# Mutating a minibinder against a bacterial NADPH-dependent FMN reductase-like domain-containing protein

Target sequence: MKKILLISATSKTNYDLSKELKKLLVNDFSGIDVKIISLEDYELPLYTAKNSTLNDKKSLNNIRTITDYLVESDGVIFAGPEYNGSIPPILVNTITWISTTTEYWRDAFLNKIGLIVTSSGGGGNKFLLTLKIQLEHLGMVVMPRNITINNSSPLKKDSAKKILKQFVNLA

Starting binder, 75 residues: NALSEELASRLVDILLAYLRELTGNDEIIERVRRKLSTVDFGGWTQEEIEDLVQAIFQNVLLVAADEDDEPRRRR

The predicted pose of the binder on its target:
């Protein structure tokens, strides 16, 4: 049983994309368990040099929950928009809290297979590139193929299924 | 696409040979080989194949180094 975690940085179109990808995974693959989370459901304070420790019960529970999902997963799909040519702040902030609250800073990411997907206003290429760099720094192996949708390029299910199959096989 | 599969096969063989030289660990080699054998490289560009191979190689280097610049949180 392979455990796939789908992390959507936002609760809107990238969460909808995540639900579509889960449908494809569940319909076409056996022996997998797929869980979707939206980071907007897991409030965390902004990480700063001055605020580098979680002191409240809610934030501790939120980070512990996300971290446990990551540690238990065999492969992770990251869905998000491109904000300012880069990674959405909520995703960077969540990753930072995970890496600073585990025993080894790579613990939640090391050796996992990653797939990056985006629903964005444009092509989202800078989001795809910048997140890949960060995830590989954390020790993930990130698929070179991405799944991208936007207003002029809807989800191509046959292509997505092929990419998902390759991802699941490597996870 | 026959060329893609042949190129992928060559690059995978090179990766596995270097991982053997680097780690001396047949278990790591076999695990990587098994996982890569499940991938259909048909339709992949040379750049995509090279990117995956490089990503795997860099990951093994990270694991083998076992070091990072930040202190580890205890237990």
């Amino acid at each position: 049983m392979k455990k796939i975690l789908l992390i959507s940085a936002t609760s809107k179109t990238n969460y909808d994309l995540s639900k579509e990808l889960k449908k494809l995974l569940v319909n076409d693959f056996s022996g997998i368990d797929v869980k979707i989370i939206s980071l907007e459901d897991y409030e965390l304070p902004l990480y700063t040099a001055k605020n580098s420790t979680l002191n409240d019960k809610k934030s501790l529970n939120n980070i512990r929950t996300i971290t446990d999902y990551l540690v238990e997963s065999d492969g992770v799909i990251f869905a998000g928009p491109e904000y300012n040519g880069s990674i959405p702040p909520i995703l960077v902030n969540t990753i930072t809290w995970i890496s600073t609250t585990t025993e080894y800073w790579r613990d939640a990411f090391l050796n996992k297979i990653g797939l990056i997907v985006t629903s964005s206003g444009g092509g989202g290429n800078k989001f795809l590139l910048t997140l890949k760099i960060q995830l590989e720094h954390l020790g993930m192996v990130v698929m070179p193929r991405n799944i991208t949708i936007n207003n002029s390029s809807p989800l191509k299910k046959d292509s997505a299924k092929k990419i998902l199959k390759q991802f699941v096989n490597l996870a | 696409n026959a060329l893609s599969e042949e190129l992928a096969s060559r690059l995978v063989d090179i990766l596995l040979a270097y991982l053997r030289e680097l780690t001396g660990n047949d278990e790591i080699i076999e695990r990587v080989r098994r996982k890569l054998s499940t991938v259909d490289f048909g339709g992949w560009t040379q750049e995509e194949i090279e990117d995956l191979v490089q990503a795997i190689f860099q990951n093994v280097l990270l694991v083998a180094a076992d070091e990072d610049d930040e202190p580890r949180r205890r237990r």

All structures and outcomes here are computed, and none rests on a binding measurement.

## G43->D, W44->Y and A55->S

Binder G43 and W44 lie in a loop and A55 in helix 3. The starting design has no reliable pose, so their contacts are unknown. Is this variant beneficial, detrimental or neutral?

Prediction: Strongly beneficial, and it becomes the running best. D43 forms a salt bridge and a backbone hydrogen bond with target R145. Y44 rests against target P144, R145 and Q166, while S55 hydrogen-bonds to E136 and the V142 backbone and touches V141. Charge pairing and hydrogen bonds plausibly fix the pose, though no single mutation can be credited.

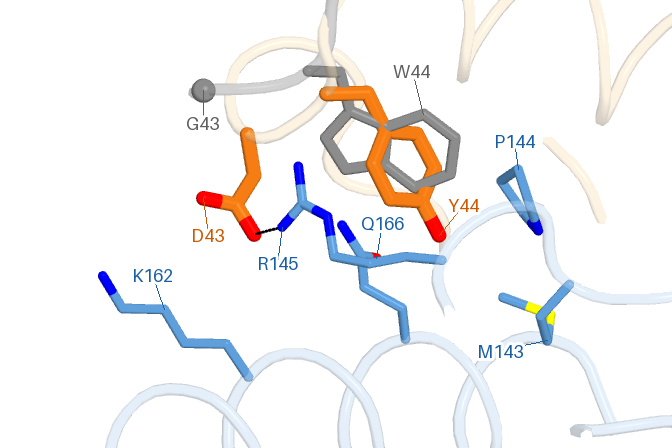
W44->Y and G43->D near target P144, R145 and Q166, with old side chains gray, new ones orange and target residues blue. Only one of the repeated predictions is pictured each time, with dashes for its possible hydrogen bonds; the discussion ignores those that don't recur across predictions.

## D40->I and L52->H

In the binder's loop, D40 hydrogen-bonds through its backbone to target Q166; in helix 3, L52 lies against target P144. Might this variant be expected to bind more poorly?

Prediction: Yes, much more poorly. No dependable pose remains. Polar histidine may suit the proline ring less than leucine does, or isoleucine may reshape the loop.

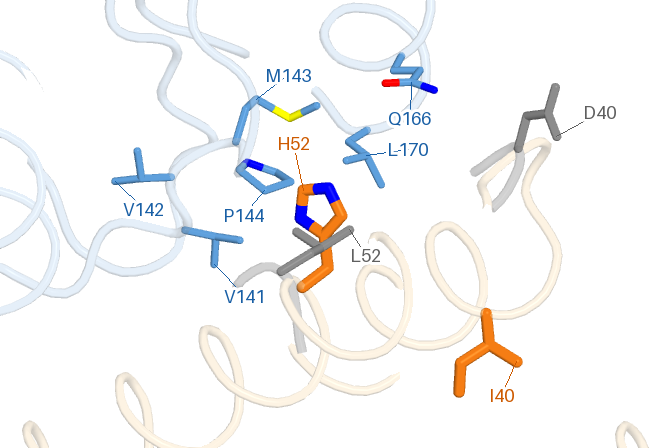
L52->H and D40->I near target P144, Q166 and L170.

## T38->I and Y44->W

Binder loop residue T38 touches target N169 and makes hydrogen bonds with it, while Y44 covers target P144, R145 and Q166. Does this variant bind less well than the running best?

Prediction: Yes, less well. I38 still touches N169 but loses the hydrogen bonds. W44 adds contact with target M143 and a hydrogen bond to Q166, so a broader footprint does not ensure a gain. Either mutation could be responsible.

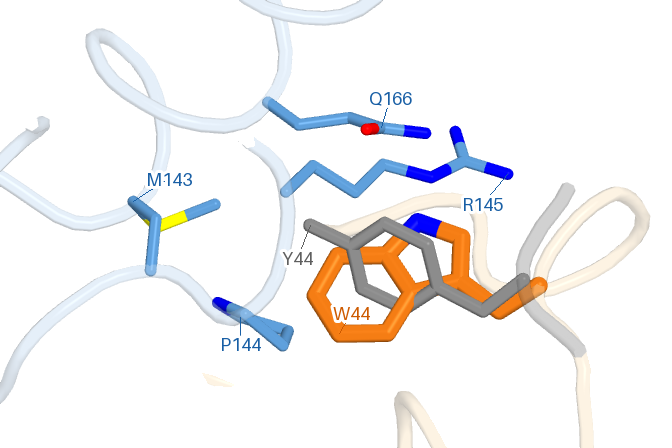
Y44->W beside target M143, P144, R145 and Q166.

## E48->Y, S55->E and N59->A

All three sit in binder helix 3. E48 touches target P144 and pairs with R145. S55 hydrogen-bonds to target E136 and the V142 backbone, N59 to N111 and the G139 backbone, and both touch V141. How does binding change?

Prediction: It is severely impaired, and the model cannot place the binder reliably. The likely cause is losing several polar anchors together, perhaps compounded by repulsion between E55 and target E136.

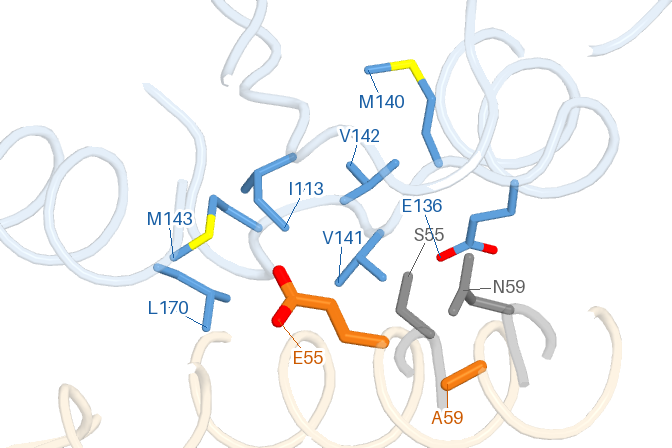
S55->E and N59->A near target E136, V141 and V142, with the variant laid onto the earlier design's pose.

## L62->A and E70->R

Further along binder helix 3, L62 touches target R106, and E70 has no lasting contact. Are these mutations harmful or helpful to the complex?

Prediction: Helpful, and both enter the running best. A62 still touches R106. R70 lies against target Y104 and forms a salt bridge with D107, and binder D66 now reaches target L110. A smaller residue at 62 may let the helix settle closer, or the charge reversal may suit D107.

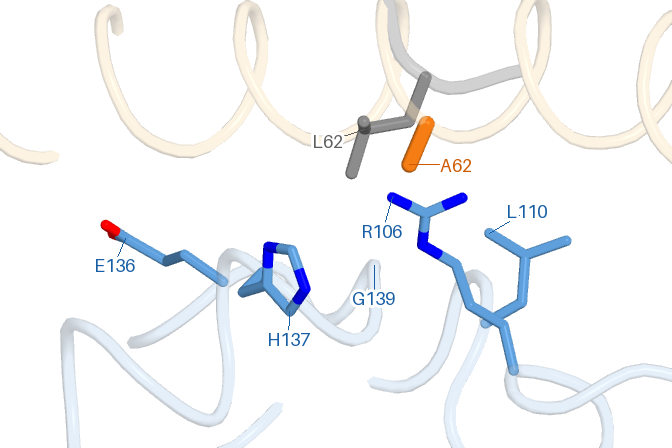
L62->A near target R106, L110 and E136.

## E48->D, D51->V and A65->N

In binder helix 3, E48 touches target P144 and pairs with R145. D51 grazes target K132 and P144, and A65 grazes Y104 and R106. Which label fits this variant: beneficial, detrimental or neutral?

Prediction: Detrimental. V51 meets P144, N65 only brushes R106, and binder Q58 gains contact with target E136. D48 touches P144 and R145, but neither it nor binder D43 keeps a salt bridge to R145. That loss may explain the decline, though its source among the three mutations is unclear.

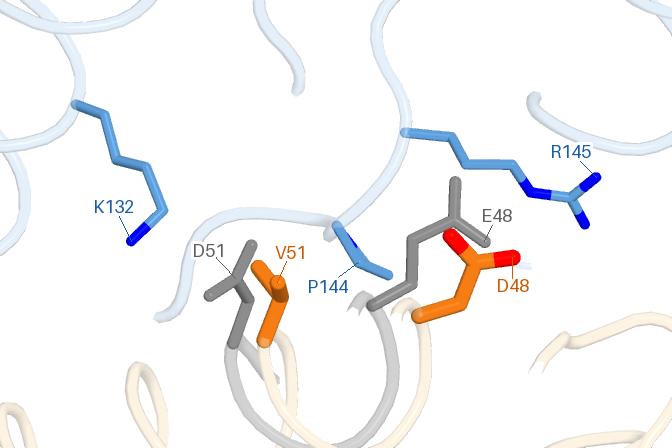
E48->D and D51->V near target K132, P144 and R145.

## V39->L

Binder loop residue V39 makes only glancing contact with target Q166 and L170. Should poorer binding be expected with leucine?

Prediction: Yes, poorer binding is expected, although L39 sits more fully against both residues. The contacts do not explain this; perhaps valine better supports the loop's shape.

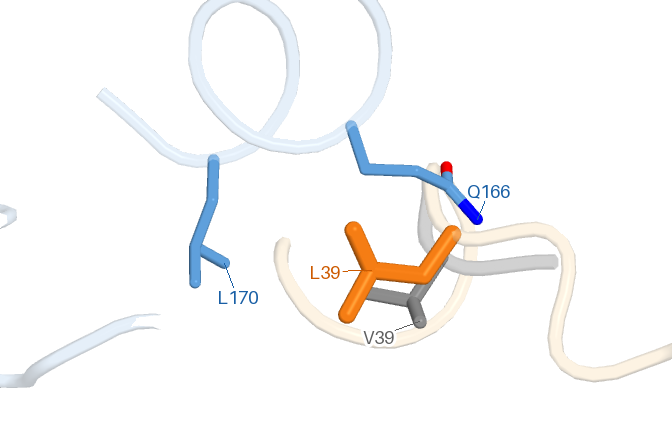
V39->L beside target Q166 and L170.

## T38->A

In the running best, binder T38 rests on target N169 without its earlier hydrogen bonds. Does the alanine variant bind less well?

Prediction: No, about as well, and T38 stays. A38 keeps the N169 contact, while binder K35 loses a hydrogen bond to the backbone of target A171. The threonine hydroxyl appears to contribute little here.

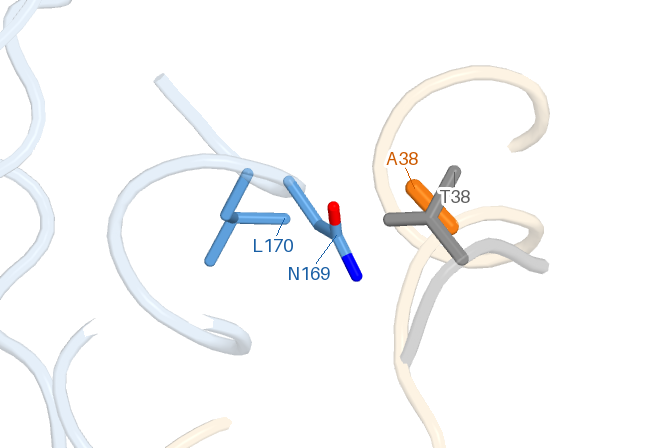
T38->A beside target N169 and L170.

## R70->Y

R70, in binder helix 3, touches target Y104 and pairs with D107. What is the binding outcome with tyrosine?

Prediction: Essentially unchanged binding, and R70 is retained. Y70 has no persistent contact, and binder D66 leaves target L110. The salt bridge therefore seems dispensable, hinting that the earlier gain came from L62->A or from removing the acidic E70.

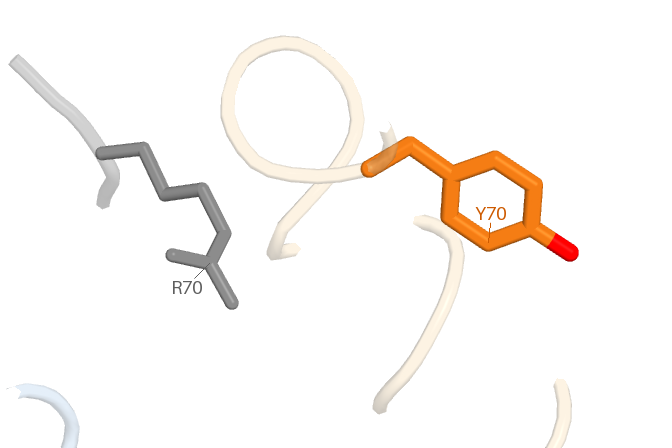
R70->Y, with the old binder laid onto the new pose and no target residue near enough to draw.

## E48->A, D66->M and R70->K

Along binder helix 3, E48 touches target P144 and pairs with R145, D66 meets Y104 and L110, and R70 touches Y104 and pairs with D107. Is this variant harmful or helpful?

Prediction: Very harmful. M66 keeps both contacts, K70 has none that lasts, and binder L52 gains target L170. A48 retains only P144, and binder D43 and Y44 also let go of R145. Since position 70 tolerated losing its contacts before, the lost grip on R145 is the likelier cause.

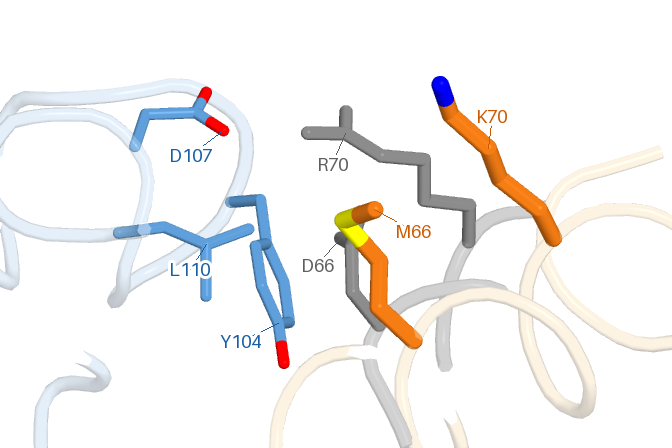
D66->M and R70->K near target Y104, D107 and L110.

## T38->P

Binder T38 still sits in the loop against target N169. Is proline here beneficial, detrimental or neutral?

Prediction: Beneficial, and it joins the running best. P38 hydrogen-bonds through its backbone to N169 and rests on target L170. Binder R73 gains target Y104, while binder K35 loses its bonds to the L170 and A171 backbone and S55 slips off V141. As alanine made little difference, proline's ring probably helps by stiffening the loop and meeting the leucine.

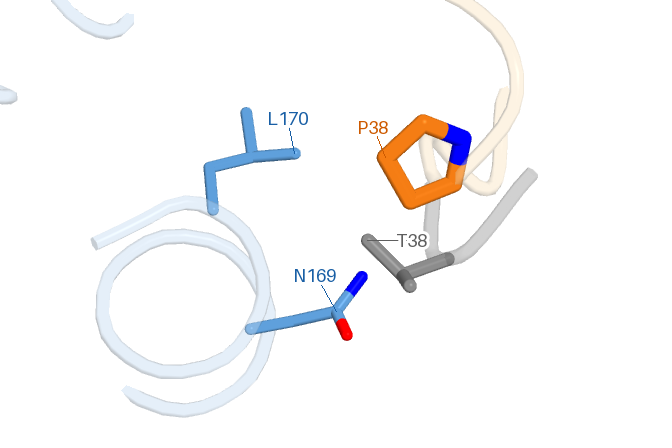
T38->P beside target N169 and L170.

## P38->H, V39->S and N59->Q

Binder P38 bonds to target N169 and, like V39, touches L170. N59 hydrogen-bonds to target N111 and the G139 backbone and touches V141. Might this variant bind more poorly?

Prediction: Yes, far more poorly. H38 only skims N169, though S39 keeps L170. Q59 holds N111 and V141 but misses G139. Contacts gained elsewhere do not compensate, and binder V63 and R73 lose target L110 and Y104. A looser loop and an overlong amide at 59 could both contribute.

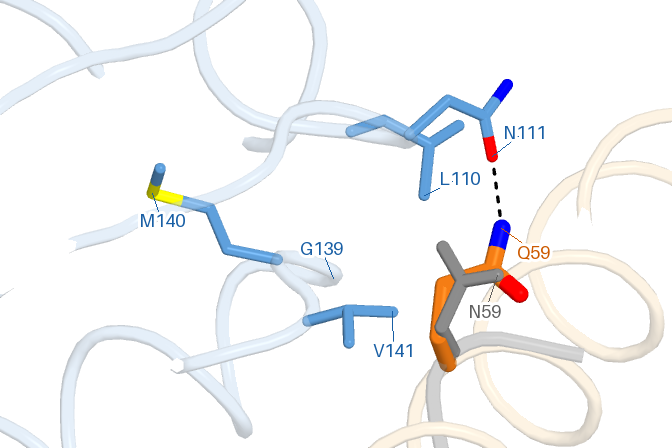
N59->Q near target N111, G139 and V141.

## P38->K, E48->L and N59->D

Binder P38 holds target N169 and L170, E48 meets P144 and R145, and N59 links N111, G139 and V141. Does this variant bind less well than the running best?

Prediction: Yes, far less well, with no trustworthy pose. Lysine frees the loop, leucine cannot form a salt bridge, and aspartate lacks the amide that could donate a hydrogen bond to the G139 carbonyl. Any of these might matter.

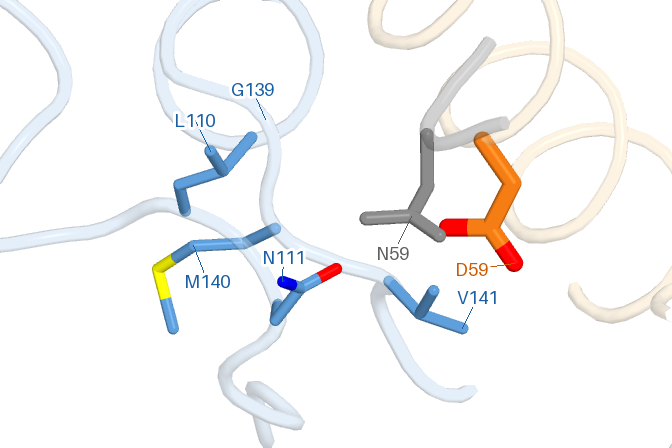
N59->D near target N111, G139 and V141, with the variant laid onto the earlier design's pose.

## E48->D and V63->E

In binder helix 3, E48 touches target P144 and pairs with R145, while V63 rests on target L110. How is the binding outcome best described?

Prediction: Roughly unchanged, and neither mutation is kept. This time D48 preserves the R145 salt bridge, so the shorter acid can apparently serve. E63 trades L110 for a hydrogen bond to target N111. New bonds from binder D43 to target Q166 and binder D69 to target Y104 may offset those lost by binder P38 and D40.

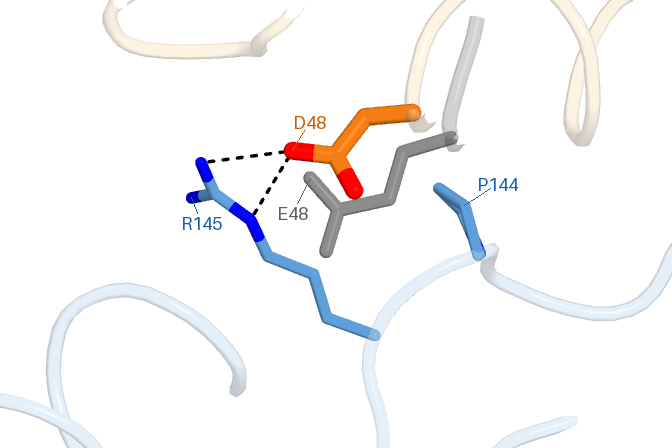
E48->D beside target P144 and R145.

## Y44->L and L52->I

Binder Y44 lies across target P144 and R145, and L52 also touches P144. Do these mutations harm or help the complex?

Prediction: They harm it greatly. I52 keeps P144, but L44 touches only R145. Binder P38 and D40 lose their backbone bonds to target N169 and Q166, despite some gains elsewhere. An aromatic ring at 44 may support the loop, although the branched I52 could also disturb the helix.

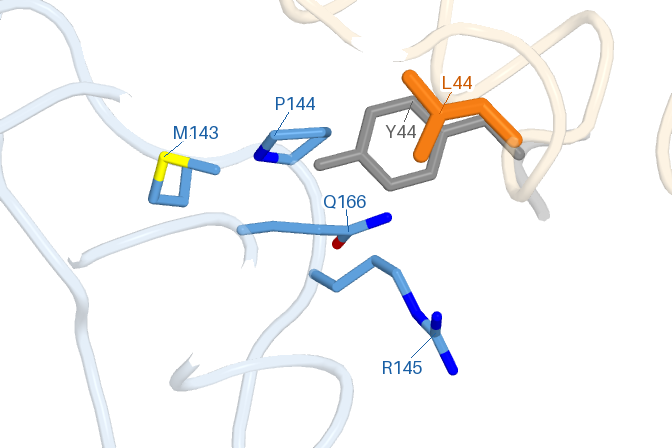
Y44->L near target P144, R145 and Q166.

## Y44->W, Q58->L and V63->T

Binder Y44 covers target P144 and R145. In helix 3, Q58 brushes target E136 and V63 rests on L110. Is this variant beneficial, detrimental or neutral?

Prediction: Detrimental. W44 extends to target M143 and Q166, L58 lies against E136, and T63 exchanges L110 for a hydrogen bond to target N111. Binder P38 loses target L170. Tryptophan may displace the loop, or leucine may suit the charged E136 poorly; the effects cannot be separated.

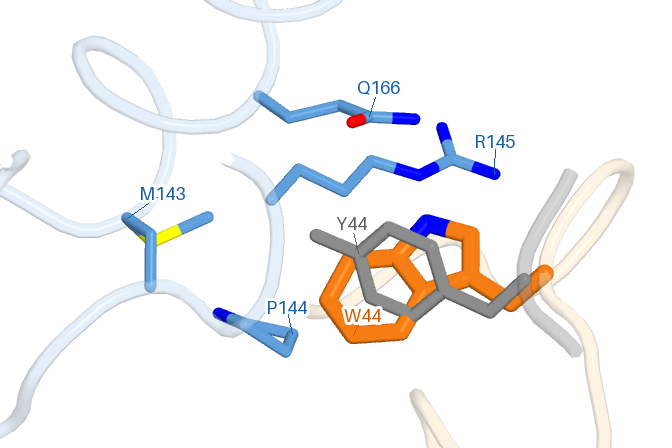
Y44->W near target M143, P144, R145 and Q166.

## What does this target want from a binder?

The best design carries T38->P, G43->D, W44->Y, A55->S, L62->A and E70->R. It has a confidently modelled interface and is predicted to bind far better than the start.

Final sequence: NALSEELASRLVDILLAYLRELTGNDEIIERVRRKLSPVDFGDYTQEEIEDLVQSIFQNVLAVAADEDDRPRRRR

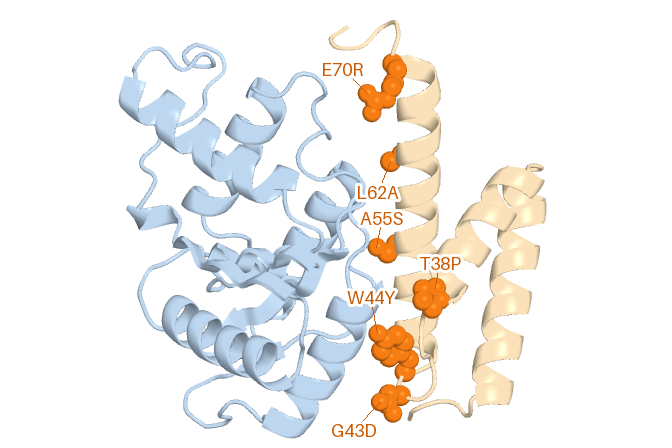
The final complex, with the target pale blue, the binder pale orange and side chains that differ from the start as orange spheres.

In the binder's loop, the predictions favor proline at 38 and valine at 39 against target N169 and L170, with the D40 backbone bonded to Q166. Around target P144 and R145, they favor D43, tyrosine at 44, an acid at 48 and leucine at 52.

Along helix 3, they favor small, polar S55 and the amide of N59, which reach the target's backbone at V142 and G139, with binder I56 on target V141. Binder A62, V63, D66 and R73 cover the target loop from Y104 to L110, with R73 now pairing with D107. Positions 63 and 70 appear more tolerant.

The predictions argue against leucine at 39 and, less directly, against removing the acid at 48 or replacing Y44, L52 or N59, since those changes were only tried in combination. Extra contact from a larger side chain is no assurance of better predicted binding.